Scientist: The starting design is an antibody Fv directed at a bacterial plasmid stabilization protein.

The target sequence is MTYQLQFTDIALANLKKYPVKDQSLILGKTEQLADQPLQKSNVKRLVDFDVSYRLRAGNYRIFFERDDTLKIIDIIDILPRDRAYQRNR

The starting Fv is VH: EVQLVESGGDLVKPGGSLKLSCAASGFTFSDYDMSWVRQTPDKRLEWVATIFFLGARTYYPDTVKGRFTISRDNAKNTLYLQMSSLKSEDTAMYYCTRDGSNKNTSSYGFGYWGQGTSVTVSS VL: NIMMTQSPSSLAVSAGEKVTMNCKSSQSLFYKFRGKNYLAWYQQKPGQSPKLLIYWASTRESGVPDRFTGSGSGTDFTLTISSVQTEDLAVYYCHQVLQIPNNTFGGGTKLEIK

Structure prediction before any mutation:
Amino acid sequence: MTYQLQFTDIALANLKKYPVKDQSLILGKTEQLADQPLQKSNVKRLVDFDVSYRLRAGNYRIFFERDDTLKIIDIIDILPRDRAYQRNR
Amino acid sequence: EVQLVESGGDLVKPGGSLKLSCAASGFTFSDYDMSWVRQTPDKRLEWVATIFFLGARTYYPDTVKGRFTISRDNAKNTLYLQMSSLKSEDTAMYYCTRDGSNKNTSSYGFGYWGQGTSVTVSS
Amino acid sequence: NIMMTQSPSSLAVSAGEKVTMNCKSSQSLFYKFRGKNYLAWYQQKPGQSPKLLIYWASTRESGVPDRFTGSGSGTDFTLTISSVQTEDLAVYYCHQVLQIPNNTFGGGTKLEIK
Repeated sequence: MTYQLQFTDIALANLKKYPVKDQSLILGKTEQLADQPLQKSNVKRLVDFDVSYRLRAGNYRIFFERDDTLKIIDIIDILPRDRAYQRNR
Repeated sequence: EVQLVESGGDLVKPGGSLKLSCAASGFTFSDYDMSWVRQTPDKRLEWVATIFFLGARTYYPDTVKGRFTISRDNAKNTLYLQMSSLKSEDTAMYYCTRDGSNKNTSSYGFGYWGQGTSVTVSS
Repeated sequence: NIMMTQSPSSLAVSAGEKVTMNCKSSQSLFYKFRGKNYLAWYQQKPGQSPKLLIYWASTRESGVPDRFTGSGSGTDFTLTISSVQTEDLAVYYCHQVLQIPNNTFGGGTKLEIK
């Protein structure tokens, strides 16, 4: 089941700063997630965090929400591994 | 200034094919999702297709799925709609629209519309 | 799919009068992760393409006169024109953009000026 894929302004702004090779990797992973939204590979449910899920993509972490009623994957932020869990809420 | 200019509308017979084009200017085309919306003779508006800003992901309603293909050429700032197996129900004014901003895709609705190109499917 | 119903289908008023038109969705348009109602209003004047007036139910697009006000939430939405001008002769459409695959428009409200 394919979900609607969308990005926040912050996620897109951060994505544009990364090398083009990394942008392609990240976008490919988000597209795979939208096509297989219940996948567990590289996905972790976060507790005590302002975003419910993260998807691993190489040296990056993709933070997202999933709405199974509306069938939406909402990409909230995209951060390098070394900054990923320091994001200010 | 944002401009969207559609072309390629024509009179075609049922079962025929047609390719619409939309020339975009005044914004960074590759940053935006783009859509086609049609207005039927009874003035109803119907979403027809959406293409993701990098071109890999497309969406269609069941009414056109398998018959219409949306595509884009970001180097030419041009959006396309390839229509095949055309039916009388496809008779409409076809508008090119800029779907949500790069900043928050799908949040605005359609902020910019072209003038439209007319498609008539008739025997 | 989310169905959009507009009422009335048409109305006629004199210049300077207040106009209210309604839009109802079959499902809530409130999206909790962004805190917005994903409802837009468009104006289409005779011979022209649609023009975005209101987004997120109540936010005016740049350049839209203050006399246009969007309100409502959830499933019930209203467009109000506080003092109708002759140039406001148009069909007005509501549009849900909560689901982009299958985003849907209302049937329109035609506003005529007596």

How does it sit?

Colleague: All structures and outcomes here are computed, and none is measured. Numbering runs sequentially along each chain, and residues without a heavy-chain (HC) or light-chain (LC) label are the target's. CDR-H2 covers a hydrophobic patch formed by Leu5 and Phe7 on a strand and Leu12 and Leu27 in helices. CDR-H1 reaches Lys16, and CDR-H3 meets Phe7 and Leu12. CDR-L1 lies against the strands carrying Glu65 and Asp74, while CDR-L3 touches Gln4 and Leu70.

Scientist: The first step is LC Y31F. This tyrosine rests on Leu70, Ile72 and Asp74 and hydrogen-bonds to Asp74. What happens?

Colleague: The swap is predicted to be severely damaging, leaving no reliable binding pose. Phenylalanine keeps the ring but lacks the hydroxyl, so the bond to Asp74 probably matters greatly.

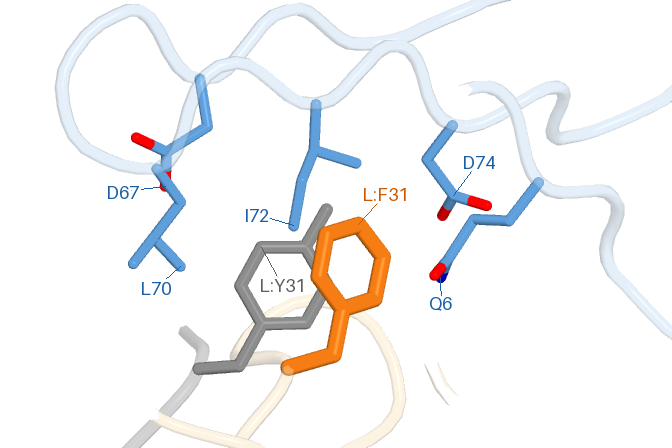
LC Y31F near Leu70, Ile72 and Asp74, with the old side chain gray, the new one orange and target residues blue. Dashes in these pictures mark polar contacts in a single prediction; the description keeps to bonds found in a majority of the models.

Scientist: What about LC I100L? The isoleucine lies against Gln4 and bonds to it through its own backbone.

Colleague: That is predicted to be tolerated, and the working design, the best so far, stays unchanged. Leucine keeps both interactions, suggesting that the exact branching matters little.

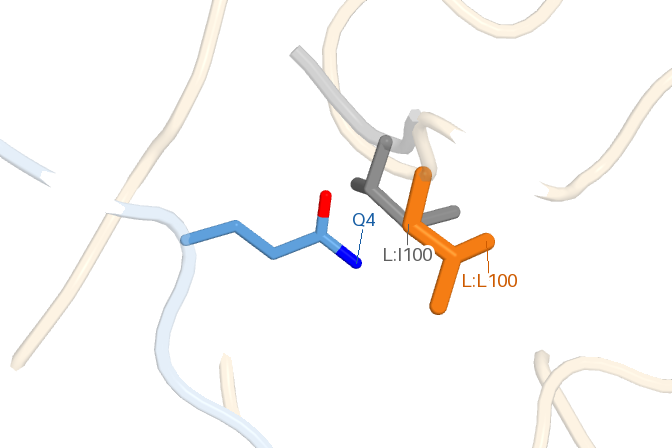
LC I100L beside Gln4.

Scientist: And LC Y31H, replacing the tyrosine that touches Leu70, Ile72 and Asp74?

Colleague: It is predicted to bind far more weakly, with no dependable pose. Histidine can donate a hydrogen bond, but it is shorter and more polar, so it probably cannot both reach Asp74 and cover the hydrophobic neighbors.

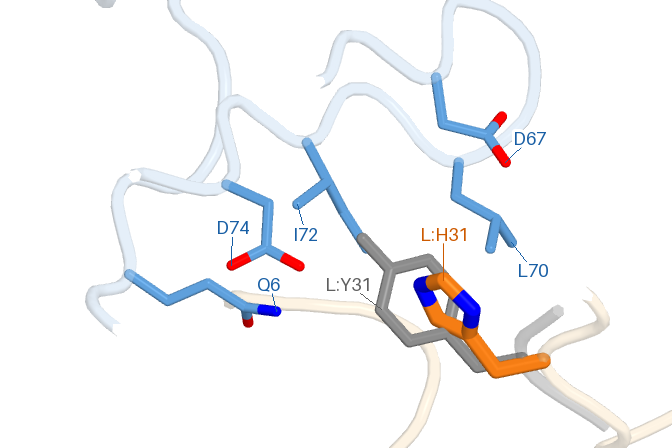
LC Y31H laid onto the earlier pose, near Leu70, Ile72 and Asp74.

Scientist: The next step pairs HC Y59R with LC R34K. The tyrosine only grazes Tyr3, Gln4 and Leu5, while the arginine contacts Thr8 and forms a salt bridge with Asp74.

Colleague: Together they are predicted to be highly damaging. No convincing pose emerges, and this step alone cannot assign the loss to either swap.

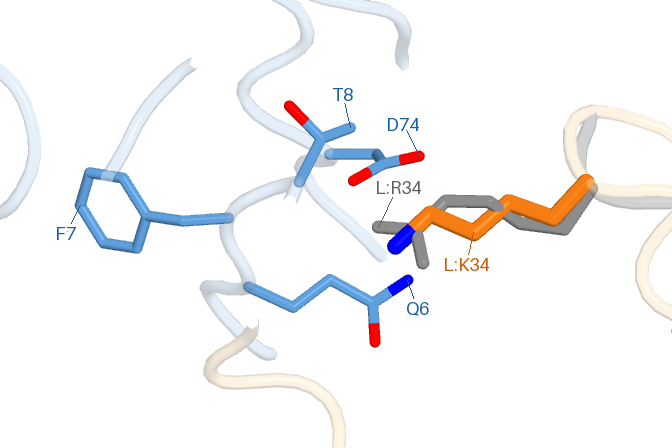
LC R34K, from the paired step, near Thr8 and Asp74.

Scientist: Then take LC R34K alone, at that contact with Thr8 and Asp74.

Colleague: Again the variant is predicted to bind much more weakly and lacks a trustworthy pose, so this swap suffices for a large loss. Lysine preserves the charge, but Asp74 may need the reach and multiple hydrogen-bond donors of arginine's flat guanidinium group.

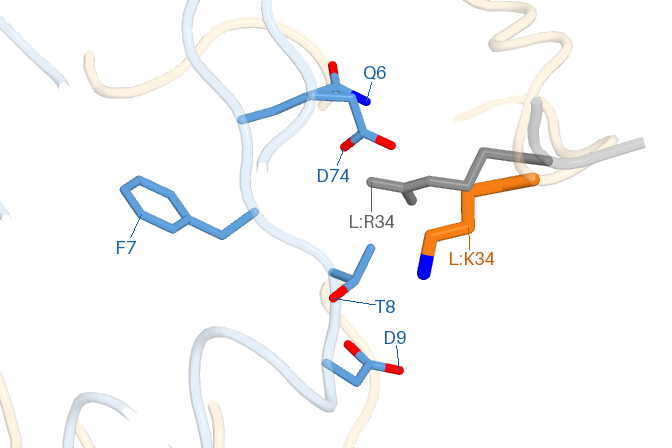
LC R34K alone, near Thr8, Asp9 and Asp74.

Scientist: How does HC T105P fare? The threonine bonds to the backbone of Phe7 and leans on Leu12.

Colleague: Proline is predicted to be very damaging, and the pose becomes uncertain. It has no hydrogen-bond donor and restricts the backbone, so it may distort CDR-H3 where the loop meets the target.

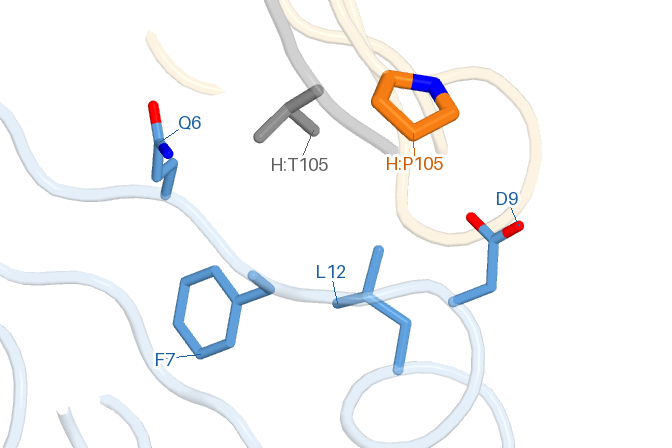
HC T105P laid onto the earlier pose, near Phe7 and Leu12.

Scientist: Consider LC Q99L with LC P101N. In CDR-L3, the glutamine contacts Leu70 and the proline contacts Gln4.

Colleague: This pair is predicted to bind far more tightly, and both swaps enter the working design. Yet LC Leu99 only brushes Gln4 and Leu70, and LC Asn101 scarcely meets Gln4. The added packing is elsewhere: HC Asp31 on Lys16, HC Phe53 on Leu27 and HC Arg57 on Leu5. Perhaps the altered loop lets the whole Fv settle better, but neither swap can be credited separately.

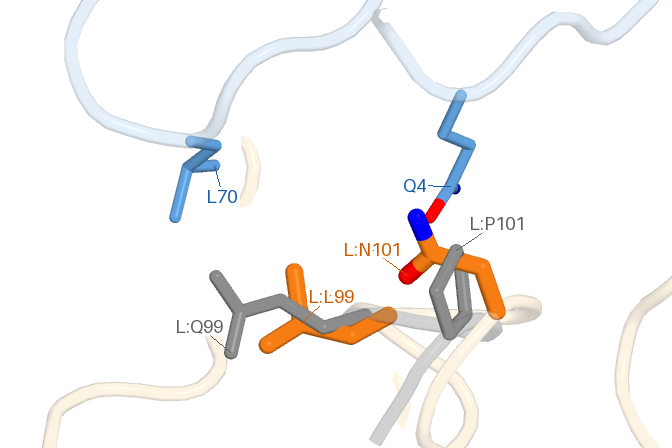
LC Q99L and LC P101N near Gln4 and Leu70.

Scientist: Now HC A56F, in CDR-H2, where alanine makes only a glancing contact with Glu31.

Colleague: It is predicted to be advantageous and is carried forward. The ring settles on Leu5, Phe7 and Leu27, likely burying hydrophobic surface that alanine cannot reach. HC Leu54 gives up its contact with Leu27, while HC Arg57 gains a salt bridge to Glu31.

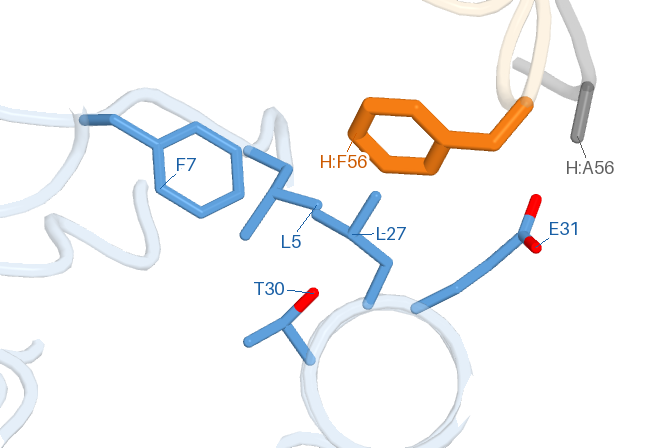
HC A56F among Leu5, Phe7, Leu27 and Glu31.

Scientist: What does LC I100A do? Isoleucine still has its packing and backbone bond with Gln4.

Colleague: Predicted binding is about the same, so isoleucine stays. Alanine loses the packing but keeps the bond, and HC Tyr59 and LC Asn101 now press against Gln4. As with leucine, the backbone seems to count for more than the side chain.

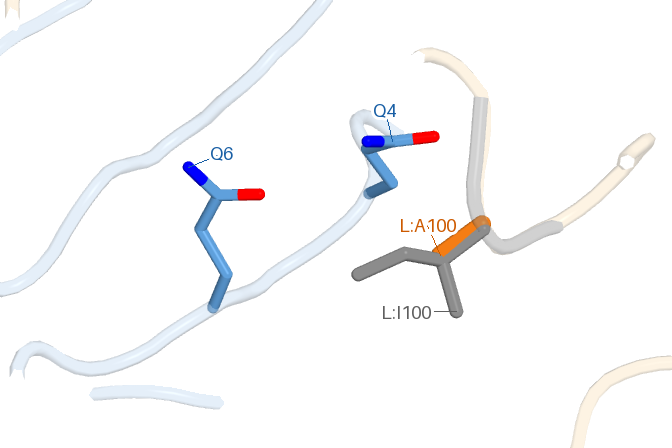
LC I100A near Gln4 and Gln6.

Scientist: Next is HC F56R, replacing the ring that covers Leu5, Phe7 and Leu27.

Colleague: The variant is predicted to bind more weakly. Arginine lies against Glu31 and forms a salt bridge, but HC Arg57 loses its own bridge there, and HC Phe53 leaves Leu15. HC Leu54 regains Leu27, and HC Ser106 bonds to the Asp9 backbone. Apparently these gains cannot repay the lost aromatic cover, especially as the bridge merely changes hands.

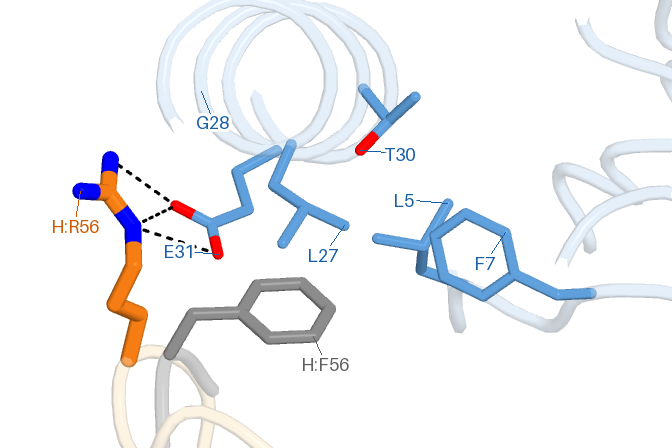
HC F56R near Leu5, Phe7, Leu27 and Glu31.

Scientist: And HC R57G? This arginine bonds to the Tyr3 backbone, lies on Leu5 and pairs with Glu31 and Asp35.

Colleague: That swap is predicted to be severely damaging. Glycine hardly reaches Glu31, HC Phe52 loses Phe7, and HC Phe53 loses Phe7 and Leu15. The arginine probably anchors CDR-H2 to the acidic helix and steadies the neighboring rings, and glycine's flexibility may add to the loss.

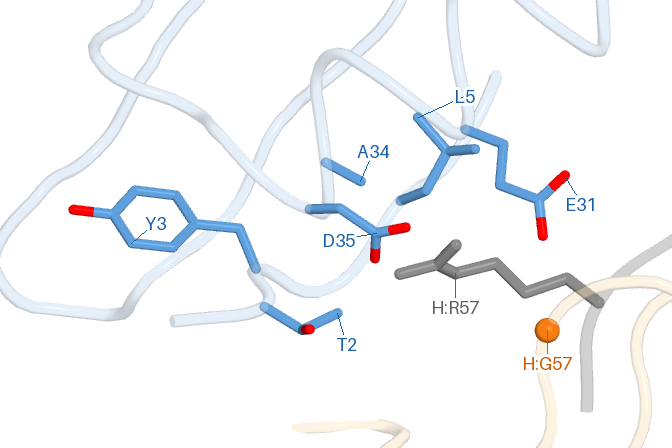
HC R57G near Tyr3, Leu5, Glu31 and Asp35.

Scientist: What of HC N102Y, in CDR-H3, where asparagine has no consistent contact with the target?

Colleague: It is predicted to bind much more weakly. The tyrosine does meet Leu12 and Lys16, and HC Leu54 regains Leu27, so the contacts do not explain the result.

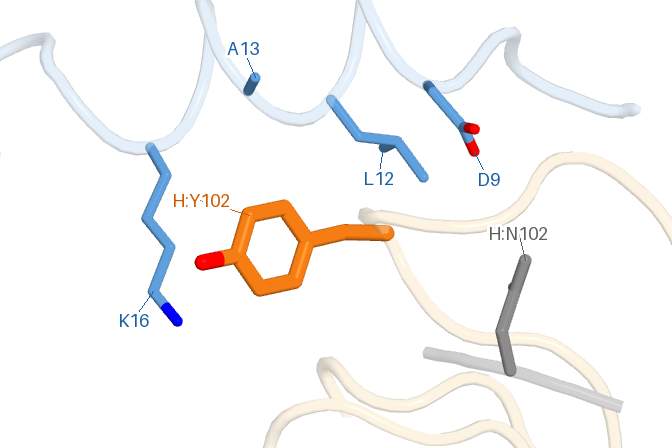
HC N102Y near Leu12 and Lys16, with the old binder laid onto the new pose.

Scientist: This step combines HC D31I and LC F33A. The aspartate forms a salt bridge with Lys16, and the phenylalanine rests on Glu65 and Asp67.

Colleague: The combination is predicted to be damaging. Isoleucine touches Lys16 but cannot pair with its charge, and alanine only skims Asp74. HC Arg57 also loses its bond to the Tyr3 backbone. Either the missing charge or the missing ring could be responsible.

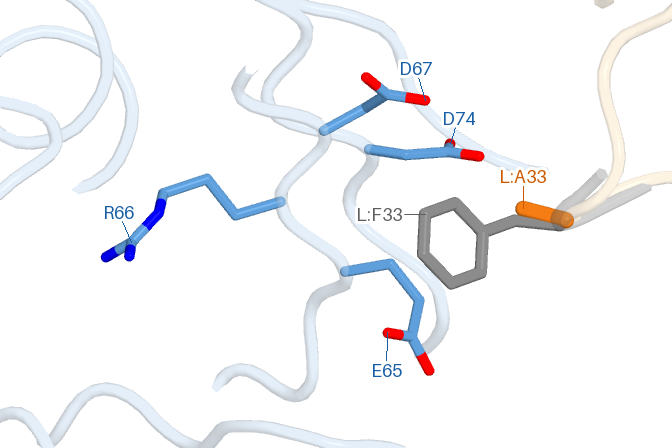
LC F33A, from the paired step, near Glu65, Asp67 and Asp74.

Scientist: How about LC F33V with LC N101A? The ring contacts Glu65 and Asp67, and the asparagine now bonds to Gln4 through its backbone.

Colleague: These are predicted to be tolerated, with no real gain, so neither is kept. Valine still touches Glu65, and alanine retains the backbone bond. Neither the ring nor the amide appears essential, although the swaps could offset each other.

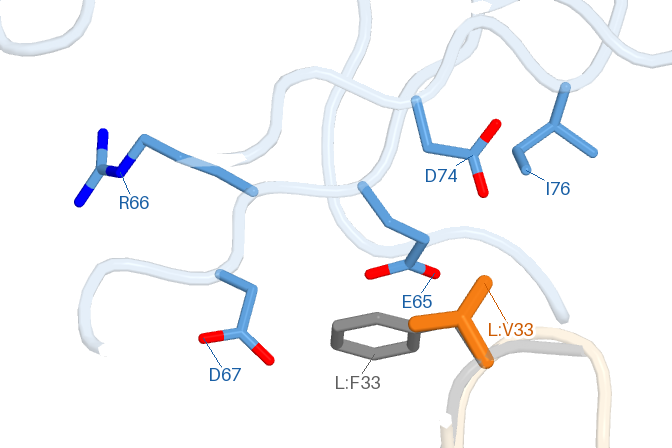
LC F33V, from the paired step, near Glu65 and Asp67.

Scientist: Take HC Y59R on its own. In the working design, that tyrosine hydrogen-bonds to the Leu5 backbone.

Colleague: The variant is predicted to bind more weakly. Arginine only grazes Thr2. HC Phe53 loses Phe7 and Leu15, and HC Phe56 loses Leu5, although HC Leu54 gains packing on Leu27 and HC Arg57 on Glu31. The tyrosine's bond to the strand likely helps align CDR-H2 over the hydrophobic patch.

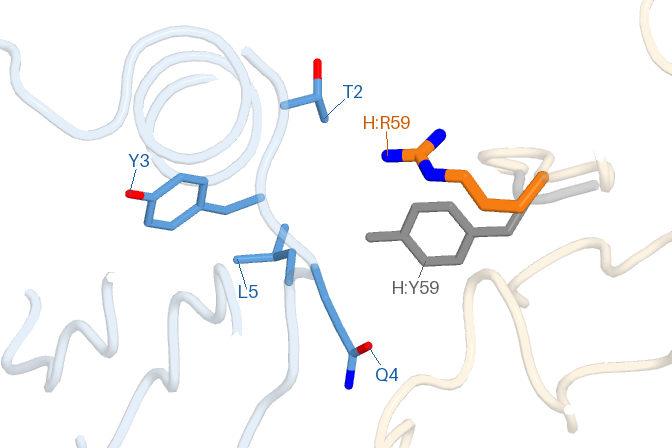
HC Y59R near Thr2, Gln4 and Leu5.

Scientist: What happens with HC T105R? By now the threonine makes only faint contact with Phe7 and Asp9.

Colleague: Arginine is predicted to be advantageous and joins the working design. It packs against Leu12, and its backbone bonds to Asp9. No salt bridge appears, so the benefit may come from its long aliphatic stem and a backbone that, unlike proline's, can donate a hydrogen bond.

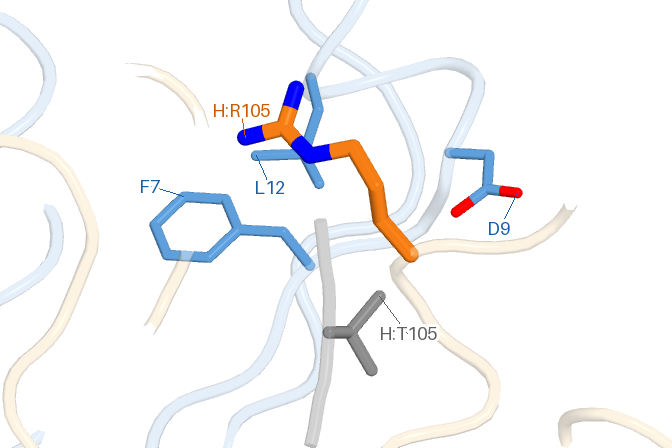
HC T105R near Phe7, Asp9 and Leu12.

Scientist: And HC F53M? That phenylalanine nestles among Phe7, Leu12, Leu15 and Leu27.

Colleague: Methionine is predicted to be damaging. It retains only Leu12, and HC Asp31 stops packing against Lys16. Although hydrophobic, a slender, flexible chain probably fills this space less well than a broad ring.

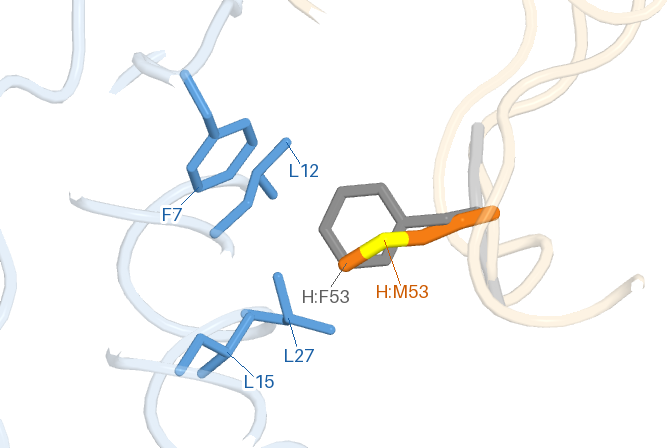
HC F53M among Phe7, Leu12, Leu15 and Leu27.

Scientist: Which design comes out best overall?

Colleague: The one carrying LC Q99L, LC P101N, HC A56F and HC T105R. It has a confidently modelled interface and is predicted to bind far more tightly than the start.

Its sequence is VH: EVQLVESGGDLVKPGGSLKLSCAASGFTFSDYDMSWVRQTPDKRLEWVATIFFLGFRTYYPDTVKGRFTISRDNAKNTLYLQMSSLKSEDTAMYYCTRDGSNKNRSSYGFGYWGQGTSVTVSS VL: NIMMTQSPSSLAVSAGEKVTMNCKSSQSLFYKFRGKNYLAWYQQKPGQSPKLLIYWASTRESGVPDRFTGSGSGTDFTLTISSVQTEDLAVYYCHQVLLINNNTFGGGTKLEIK

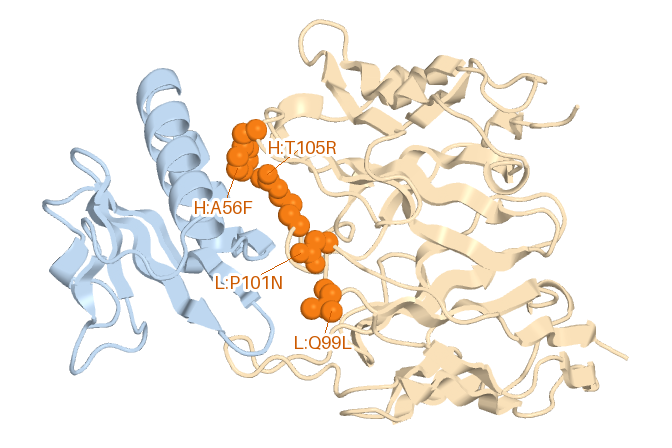
The whole final complex, with the target pale blue, the binder pale orange and side chains that differ from the start as orange spheres.

Scientist: So what does this target want from a binder?

Colleague: The predictions favor aromatic cover for Leu5, Phe7, Leu12, Leu15 and Leu27, supplied by HC Phe52, Phe53 and Phe56. Beside that patch, they favor HC Arg57 pairing with Glu31 and Asp35, HC Tyr59 bonding to the Leu5 backbone, and HC Arg105 meeting Asp9 and Leu12. At Asp74 they specifically favor LC Tyr31 and LC Arg34. Keeping HC Asp31 opposite Lys16 is reasonable, though its contribution is never isolated.

In CDR-L3 they favor LC Leu99 and Asn101 as a pair. The loop holds Gln4 largely through its backbone, and side chains at LC 100, and apparently at LC 101 and LC 33, have some freedom.

They argue against even conservative swaps at LC 31 and LC 34, methionine at HC 53, arginine at HC 56 or HC 59, glycine at HC 57, tyrosine at HC 102 and proline at HC 105. Added bulk is favored where it covers the hydrophobic patch, but a new contact alone does not ensure tighter predicted binding.